# Shaping a nanobody against a myotubularin phosphatase domain-containing protein

A surface of strands and loops, where oily and aromatic side chains lie among polar groups, asks a binder to cover the former without stranding the latter. That was the problem posed by this site on a myotubularin phosphatase domain-containing protein from Amniota. Nothing here was measured; every structure and outcome was predicted.

Target sequence, possibly a single domain: MKTTEWRLSYVNKEFSVCSSYPPVVIVPESVSDDELRRVATFRQGGRFPVLSYYHTKNKMVIMRSSQPLTGTNGRRCREDEKLINATLRHGFRGYIIDTRSLNVAQQARAKGGGFEQEVHYPMWRRIHKCIERPVWTSWLPTATIHIIVKL

Starting nanobody: QVQLVESGGGLVQAGGSLRLSCAASGRTDHIFALGWFRQAQGKEREFVATIFGPGGLTYYTNSVKGRFTISRDDATNTVYLQMNSLKPEDTAIYYCAAAPSIGGILDGGNSGYGYWGQGTQVTVSS

Backbone model:
Amino acid sequence: MKTTEWRLSYVNKEFSVCSSYPPVVIVPESVSDDELRRVATFRQGGRFPVLSYYHTKNKMVIMRSSQPLTGTNGRRCREDEKLINATLRHGFRGYIIDTRSLNVAQQARAKGGGFEQEVHYPMWRRIHKCIERPVWTSWLPTATIHIIVKL
Amino acid sequence: QVQLVESGGGLVQAGGSLRLSCAASGRTDHIFALGWFRQAQGKEREFVATIFGPGGLTYYTNSVKGRFTISRDDATNTVYLQMNSLKPEDTAIYYCAAAPSIGGILDGGNSGYGYWGQGTQVTVSS
Repeated sequence: MKTTEWRLSYVNKEFSVCSSYPPVVIVPESVSDDELRRVATFRQGGRFPVLSYYHTKNKMVIMRSSQPLTGTNGRRCREDEKLINATLRHGFRGYIIDTRSLNVAQQARAKGGGFEQEVHYPMWRRIHKCIERPVWTSWLPTATIHIIVKL
Repeated sequence: QVQLVESGGGLVQAGGSLRLSCAASGRTDHIFALGWFRQAQGKEREFVATIFGPGGLTYYTNSVKGRFTISRDDATNTVYLQMNSLKPEDTAIYYCAAAPSIGGILDGGNSGYGYWGQGTQVTVSS
């Protein structure tokens, strides 16, 4: 069974990509810093998906990001799809949890935002929950949480 | 709640080696990172090394790269710092620290580390 290999990335050194992120983040090894920069232009506030939580025993992974900037035209970012898919492993189930209701997420498209569309992220299951900001994620304001759970 | 207990400090000649241990107890399943800091007399506490849960990824301050190795034994919940080629400037109190999340710990500061040990003295004589 193939597992995700992780790496440190210094792409945000001096806060040049995302002012709210640490200068060093953990991302899948298969995604280059140039690809991360492209993802940052597709994510609100430059908040590209980064590792937020890792459970050492059950191998559960949580990635956090902002909403994708799909707009009304349904723009896509292939590097964003690559990054999110790099966290999905055989024997695990992937969920995208949007902390907004579906109605609010759909309305965000008119303002240039949006949500991860199934046609572009078909391996992922979407859940819309009106979740107040969780304490365990207090360092990152988030609209989207990516959870990988072992089957 | 996590408790950290360091051991393995002592007096060593320059060029020698020491292995520090940090035994973690309590709710260790939620620890994202375990690290070592050091504080020389009259100086601020500084980052030395960190080991992360995912893939055993490690991160070192530049002055110890190639000389120090951080490792973890999951069976005993113990983190080690193998210190080789020791220099007098490595003399310090070494602290073990634990972080439940990634926020703040990768900027070289100590703000993301919520649990600390009492420290163990390492003295390197010339």

Numbering is sequential along each chain, not by an antibody scheme, and residues belong to the nanobody unless assigned to the target. Each design was made from the current lead, initially the starting nanobody, by mutating its binding loops, CDR1 to CDR3.

## Threonine in place of Gly53, arginine in place of Leu57

With these CDR2 mutations, the predicted association seemed to deteriorate. Leu57 had rested against the target's Arg7, Leu8 and Ile26, while Gly53 hardly reached the surface. No reliable pose emerged, so charge repulsion near the target's Arg7 was only a possible cause. Both mutations were dropped.

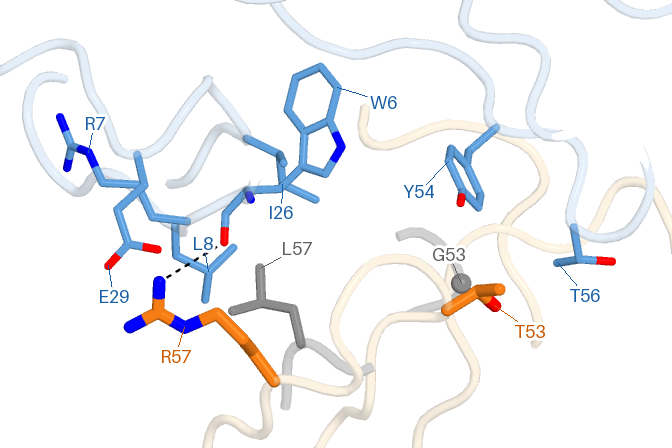
Arginine in place of Leu57 and threonine in place of Gly53, with old side chains gray, new ones orange and target residues, including Arg7, Leu8 and Tyr54, blue. Here and below, any dashes link polar atoms that lie close in one sampled model; a bond that most other predictions lack is treated as absent in the text.

## Proline in place of Leu106

With this CDR3 proline, the modelled target was engaged better than by the current lead, and the mutation was kept. Leucine's packing against the target's Val24 and Val25 disappeared, but Asp29 gained a backbone hydrogen bond with the target's Thr56. Proline made no lasting contact and may have acted through loop shape.

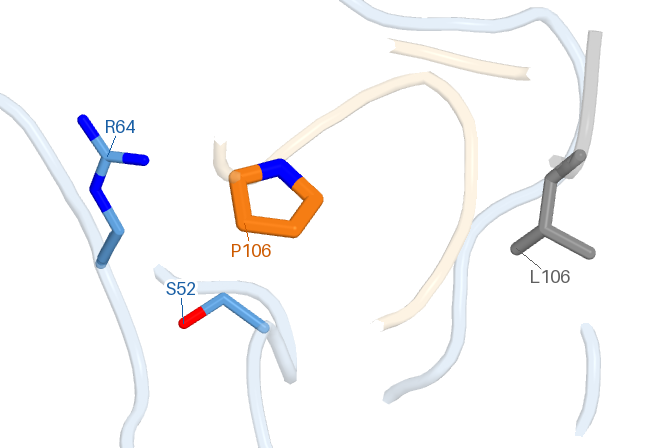
Proline in place of Leu106, with the old binder overlaid on the new pose and target Ser52 and Arg64 shown.

## Isoleucine in place of Leu57

The binder bearing this isoleucine was predicted to engage the target far less tightly and was discarded. Leucine had touched the target's Trp6, Arg7, Leu8 and Ile26; the variant could not be placed reliably. Since the two residues are isomers, branching next to the backbone probably fitted poorly.

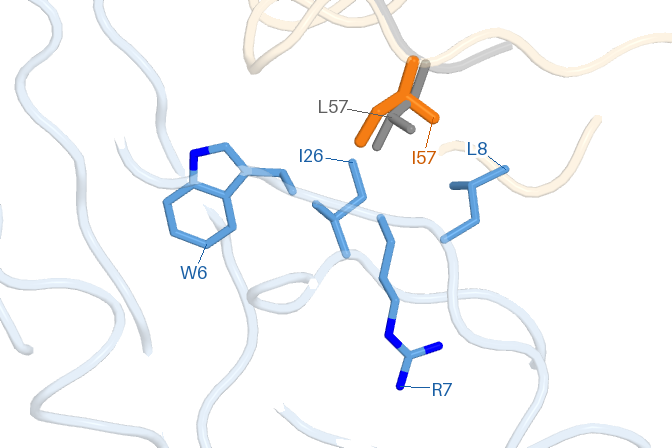
Isoleucine in place of Leu57, beside target Trp6, Arg7, Leu8 and Ile26.

## Leucine in place of Phe52, serine in place of Gly53

With this pair, the model suggested, the binder might well bind far less avidly. Phe52 had covered the target's Leu8 and Ile26, and Gly53 had grazed its Tyr54. Without a dependable pose, loss of the ring could not be separated from crowding by serine. Neither was kept.

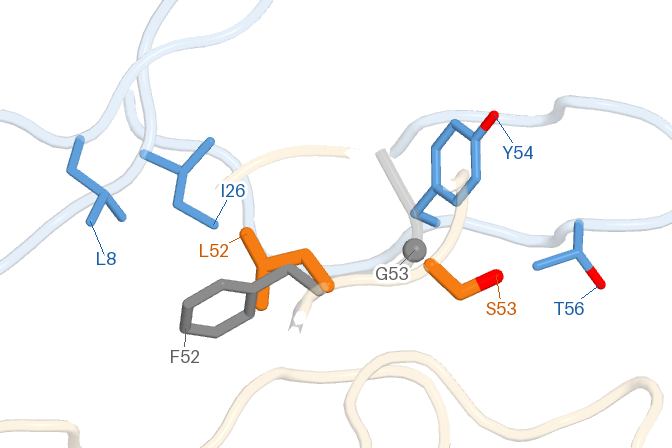
Leucine in place of Phe52 and serine in place of Gly53, overlaid on the earlier pose near target Leu8, Ile26 and Tyr54.

## Isoleucine in place of Pro54, phenylalanine in place of Ile102

Once these mutations were in the sequence, predicted affinity was higher, and the design became the current lead. Ile54 retained proline's contacts with the target's Trp6, Leu51 and Tyr54. Ile102 had lain against the target's Ile26 and Ser52; phenylalanine spread across its Pro22, Val25 and Ile26 and formed a backbone hydrogen bond with its Ser52. Asp29 lost its bond to the target's Thr56. Either mutation could have supplied the gain.

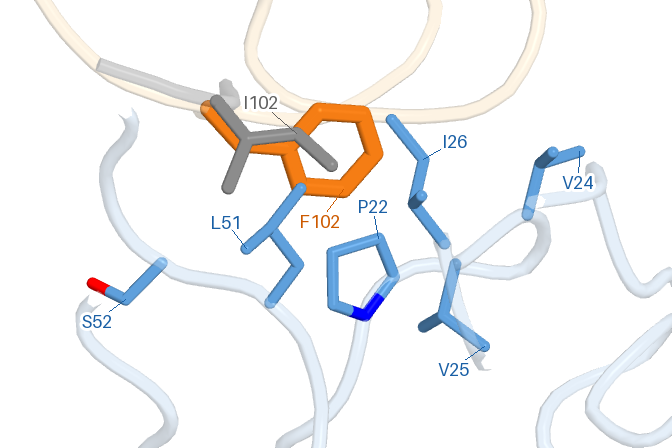
Phenylalanine in place of Ile102, near target Pro22, Val25, Ile26 and Ser52.

## Lysine in place of Phe52

Applied to the current lead, lysine strongly disfavored predicted binding and was rejected. The ring had leaned on the target's Ile26, and no trustworthy pose remained. A charge was probably costly against this nonpolar patch.

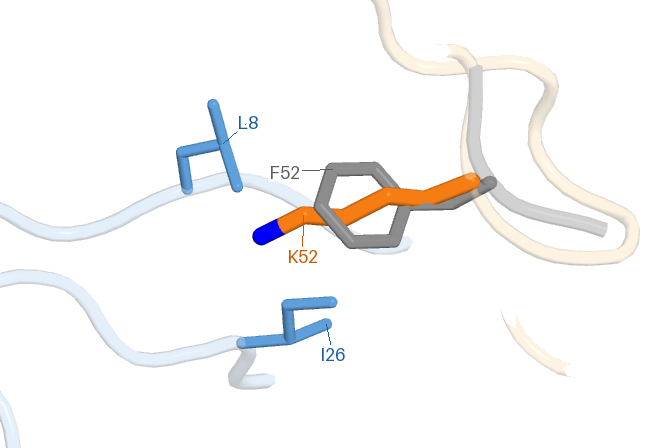
Lysine in place of Phe52, overlaid on the earlier pose beside target Leu8 and Ile26.

## Serine in place of both His30 and Gly108

With two serines, the predicted association seemed to hold. His30's hydrogen bond to the target's Tyr53 vanished, while Ser108 reached the target's Pro23, where glycine had made no steady contact. The effects may have cancelled or both been small. The current lead stayed.

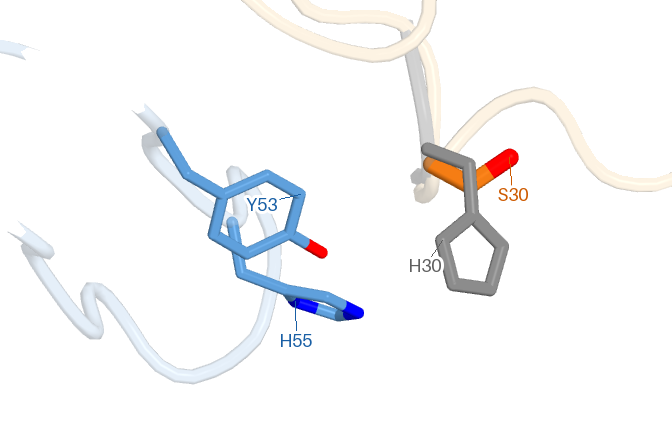
Serine in place of His30, near target Tyr53 and His55.

## Arginine in place of Thr58, proline in place of Ser101

With both in place, the modelled target was engaged worse than by the current lead, and neither was retained. Position 58 only brushed the target's Leu8, before and after. Ser101 had grazed the target's Ser52, whereas proline packed against its Tyr53. Phe102 gained the target's Ile62 as Asp29 lost its packing on the target's His55. These mixed changes did not clearly explain the decline.

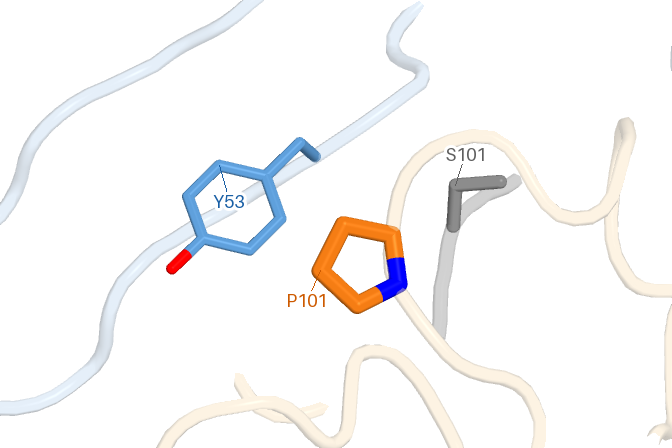
Proline in place of Ser101 near target Tyr53, with the old binder overlaid on the new pose.

## Leucine in place of Phe32, aspartate in place of Gly109

The binder bearing this pair was predicted to engage the target far less tightly and was set aside. Phe32, in CDR1, had spanned the target's Ile26, Leu51, Tyr53 and Tyr54, while Gly109 had no stable contact. Losing the ring was the likelier cause, although no reliable pose supported that inference.

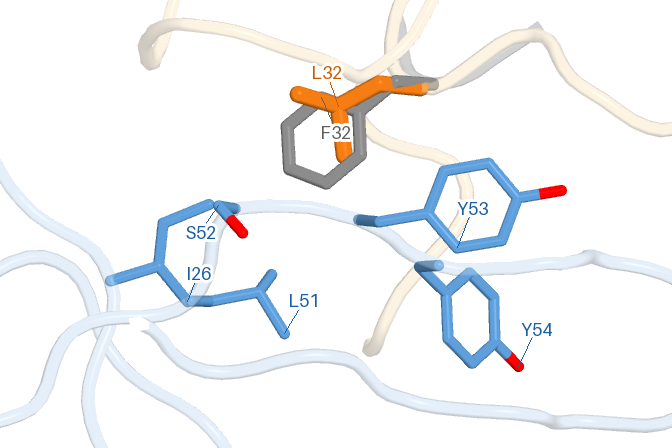
Leucine in place of Phe32, among target Ile26, Leu51, Tyr53 and Tyr54.

## Leucine in place of Ile31, glycine in place of Phe102

With these mutations, the modelled binder might well bind just as before. Position 31 remained peripheral. Glycine gave up the ring's packing but preserved the backbone bond with the target's Ser52, while Ser101 and Asp107 picked up the target's Tyr53 and Pro23, respectively. The ring thus appeared dispensable in this setting, though the current lead was unchanged.

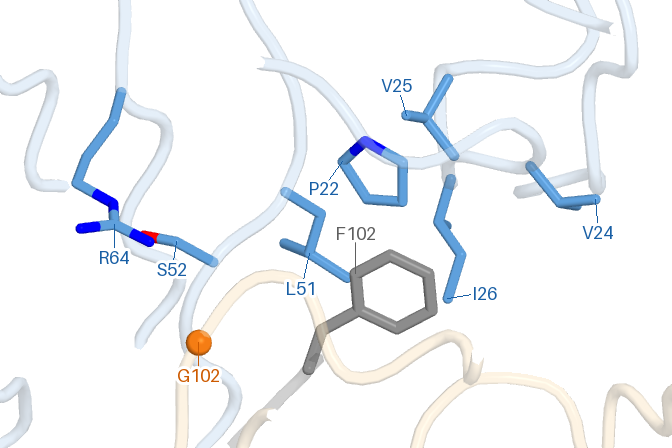
Glycine in place of Phe102, near target Pro22, Val25, Ile26 and Ser52.

## Glutamate in place of Asp29, alanine in place of Gly53

Once both were in the sequence, computed affinity was higher, and they were carried forward. Glu29 still lay against the target's His55 and Lys57, exchanging aspartate's hydrogen bond to that histidine for backbone bonds with the target's Thr56. Alanine's methyl group settled on the target's Tyr54, which glycine had only skimmed. Either adjustment may have improved the fit.

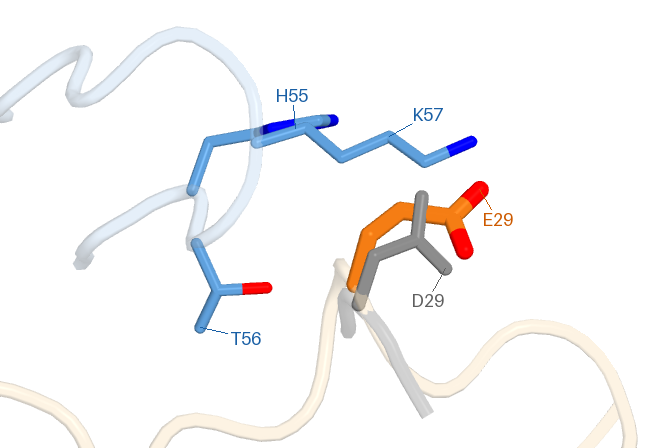
Glutamate in place of Asp29, beside target His55, Thr56 and Lys57.

## Histidine in place of Phe32, methionine in place of Phe52

Applied to the current lead, this pair strongly disfavored predicted binding and was dropped. Met52 kept contact with the target's Ile26 and added its Leu8. His32, however, retained almost none of phenylalanine's broad packing, and Phe102 lost its bond to the target's Ser52. The smaller, more polar ring was the stronger suspect.

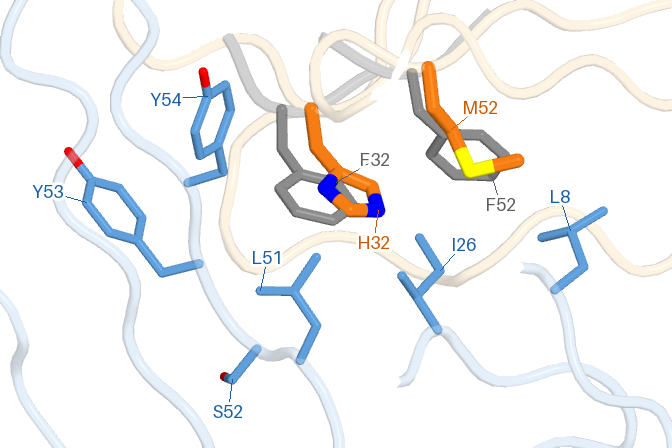
Histidine in place of Phe32 and methionine in place of Phe52, near target Leu8, Ile26, Leu51 and Tyr54.

## Arginine in place of Ile105

With this CDR3 arginine, the predicted association seemed to deteriorate, so isoleucine stayed. It had packed against the target's Val24, whereas arginine merely brushed the target's Pro22 and Pro23. Phe102 also slipped off the target's Ile26. A small hydrophobic contact may have been steadying the loop.

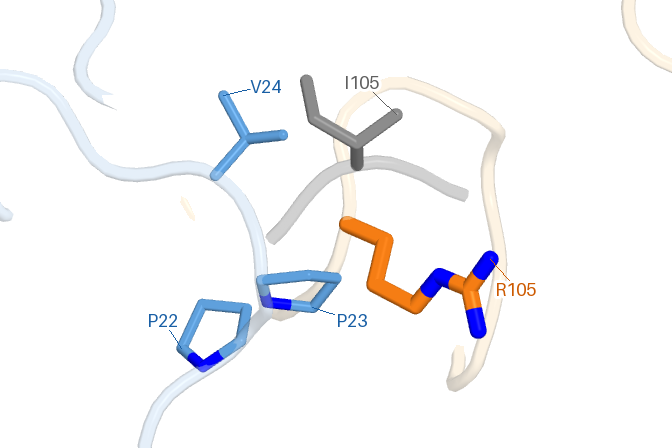
Arginine in place of Ile105, near target Pro22, Pro23 and Val24.

## Methionine in place of Ile31, phenylalanine in place of Leu57

With these in place, the modelled target was engaged about as well as by the current lead, which was retained. Met31 stayed marginal, and Phe57 kept the target's Trp6, Arg7 and Leu8 but not its Ile26. The pose shifted: Ile54 reached that isoleucine, while Glu29, Ala53 and Tyr59 lost contacts. The larger ring seemed to be accommodated by rearrangement.

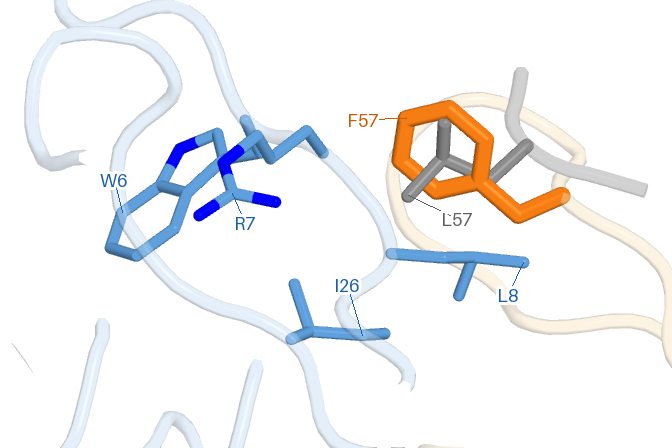
Phenylalanine in place of Leu57, beside target Trp6, Arg7, Leu8 and Ile26.

## Valine in place of Phe32

The binder bearing valine was predicted to engage the target less tightly and was not kept. Phenylalanine had covered the target's Ile26 and Leu51 through Tyr54; valine scarcely reached that last residue, and CDR3 contacts loosened too. This single mutation supported the inference that the position needed a broad ring.

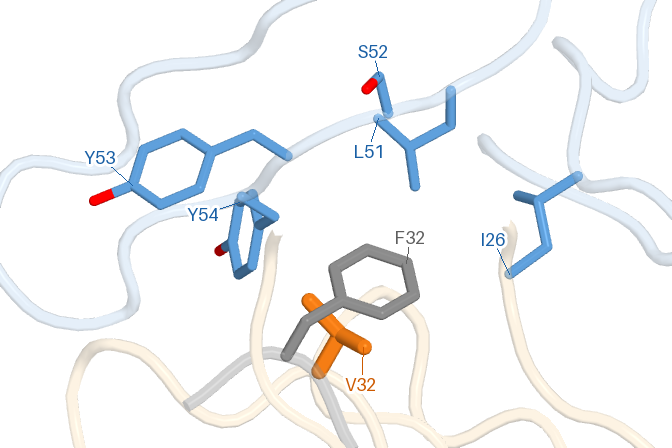
Valine in place of Phe32, near target Ile26 and Leu51 through Tyr54.

## Leucine in place of Pro100, serine in place of Gly103

With this CDR3 pair, the prediction was that the binder might well bind more avidly, and it became the current lead. Leu100, like proline, only grazed the target's Tyr53. Ser103 met the target's Trp139, where glycine had lacked a steady partner. The new contact or altered loop flexibility could have helped.

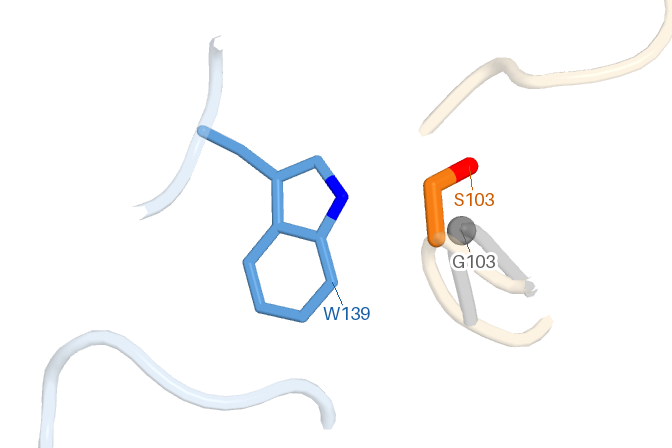
Serine in place of Gly103, beside target Trp139.

## Arginine in place of Ile105, alongside Leu100 and Ser103

Once arginine was in this altered loop, expected affinity was far lower, and it was rejected again. It made no stable contact, and Pro106 took over isoleucine's packing against the target's Val24, apparently without making up for the loss.

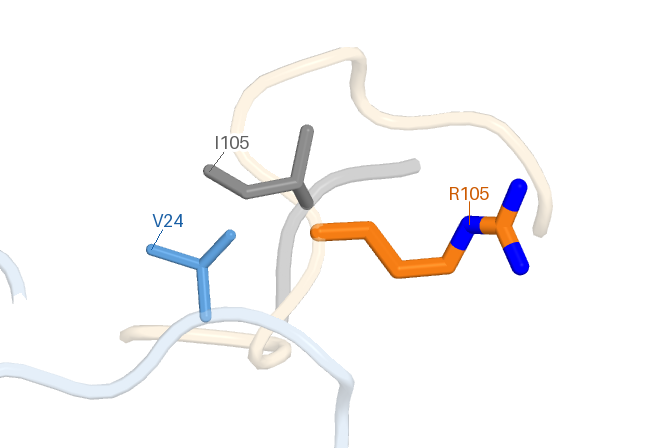
Arginine in place of Ile105, near target Val24.

## What the predictions favored

The best design carried Glu29, Ala53, Ile54, Leu100, Phe102, Ser103 and Pro106. It was predicted to bind far better than the starting nanobody, with a confidently modelled interface.

Its sequence: QVQLVESGGGLVQAGGSLRLSCAASGRTEHIFALGWFRQAQGKEREFVATIFAIGGLTYYTNSVKGRFTISRDDATNTVYLQMNSLKPEDTAIYYCAAALSFSGIPDGGNSGYGYWGQGTQVTVSS

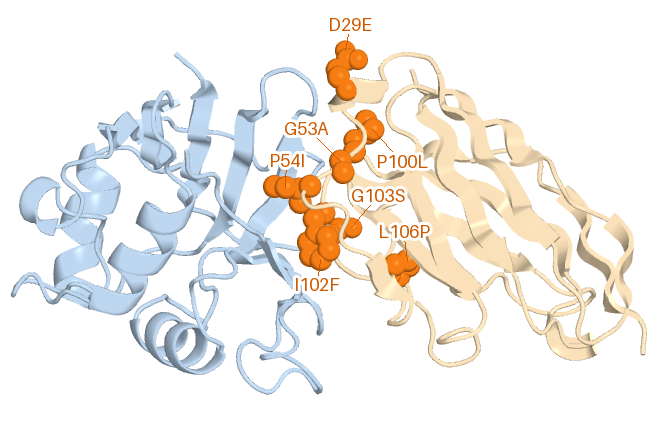
The whole final complex, with the target pale blue, the binder pale orange and side chains that differ from the start as orange spheres.

The predictions favored a hydrophobic center on the target's strands: phenylalanine at binder position 32 across the target's Ile26 and Leu51 through Tyr54, Phe52 beside it, and Ile54 and Leu57 toward the target's Trp6. Position 57 tolerated phenylalanine in a paired mutation, but not isoleucine alone. In CDR3, they favored nonpolar Ile105 against the target's Val24, while position 102 could shed its ring with the backbone bond to the target's Ser52 intact.

Around that center, they favored Pro106 and, within pairs, Glu29, a small Ala53 and Ser103. They argued against smaller or more polar side chains at position 32 and against positive charge at positions 52, 105 and possibly 57.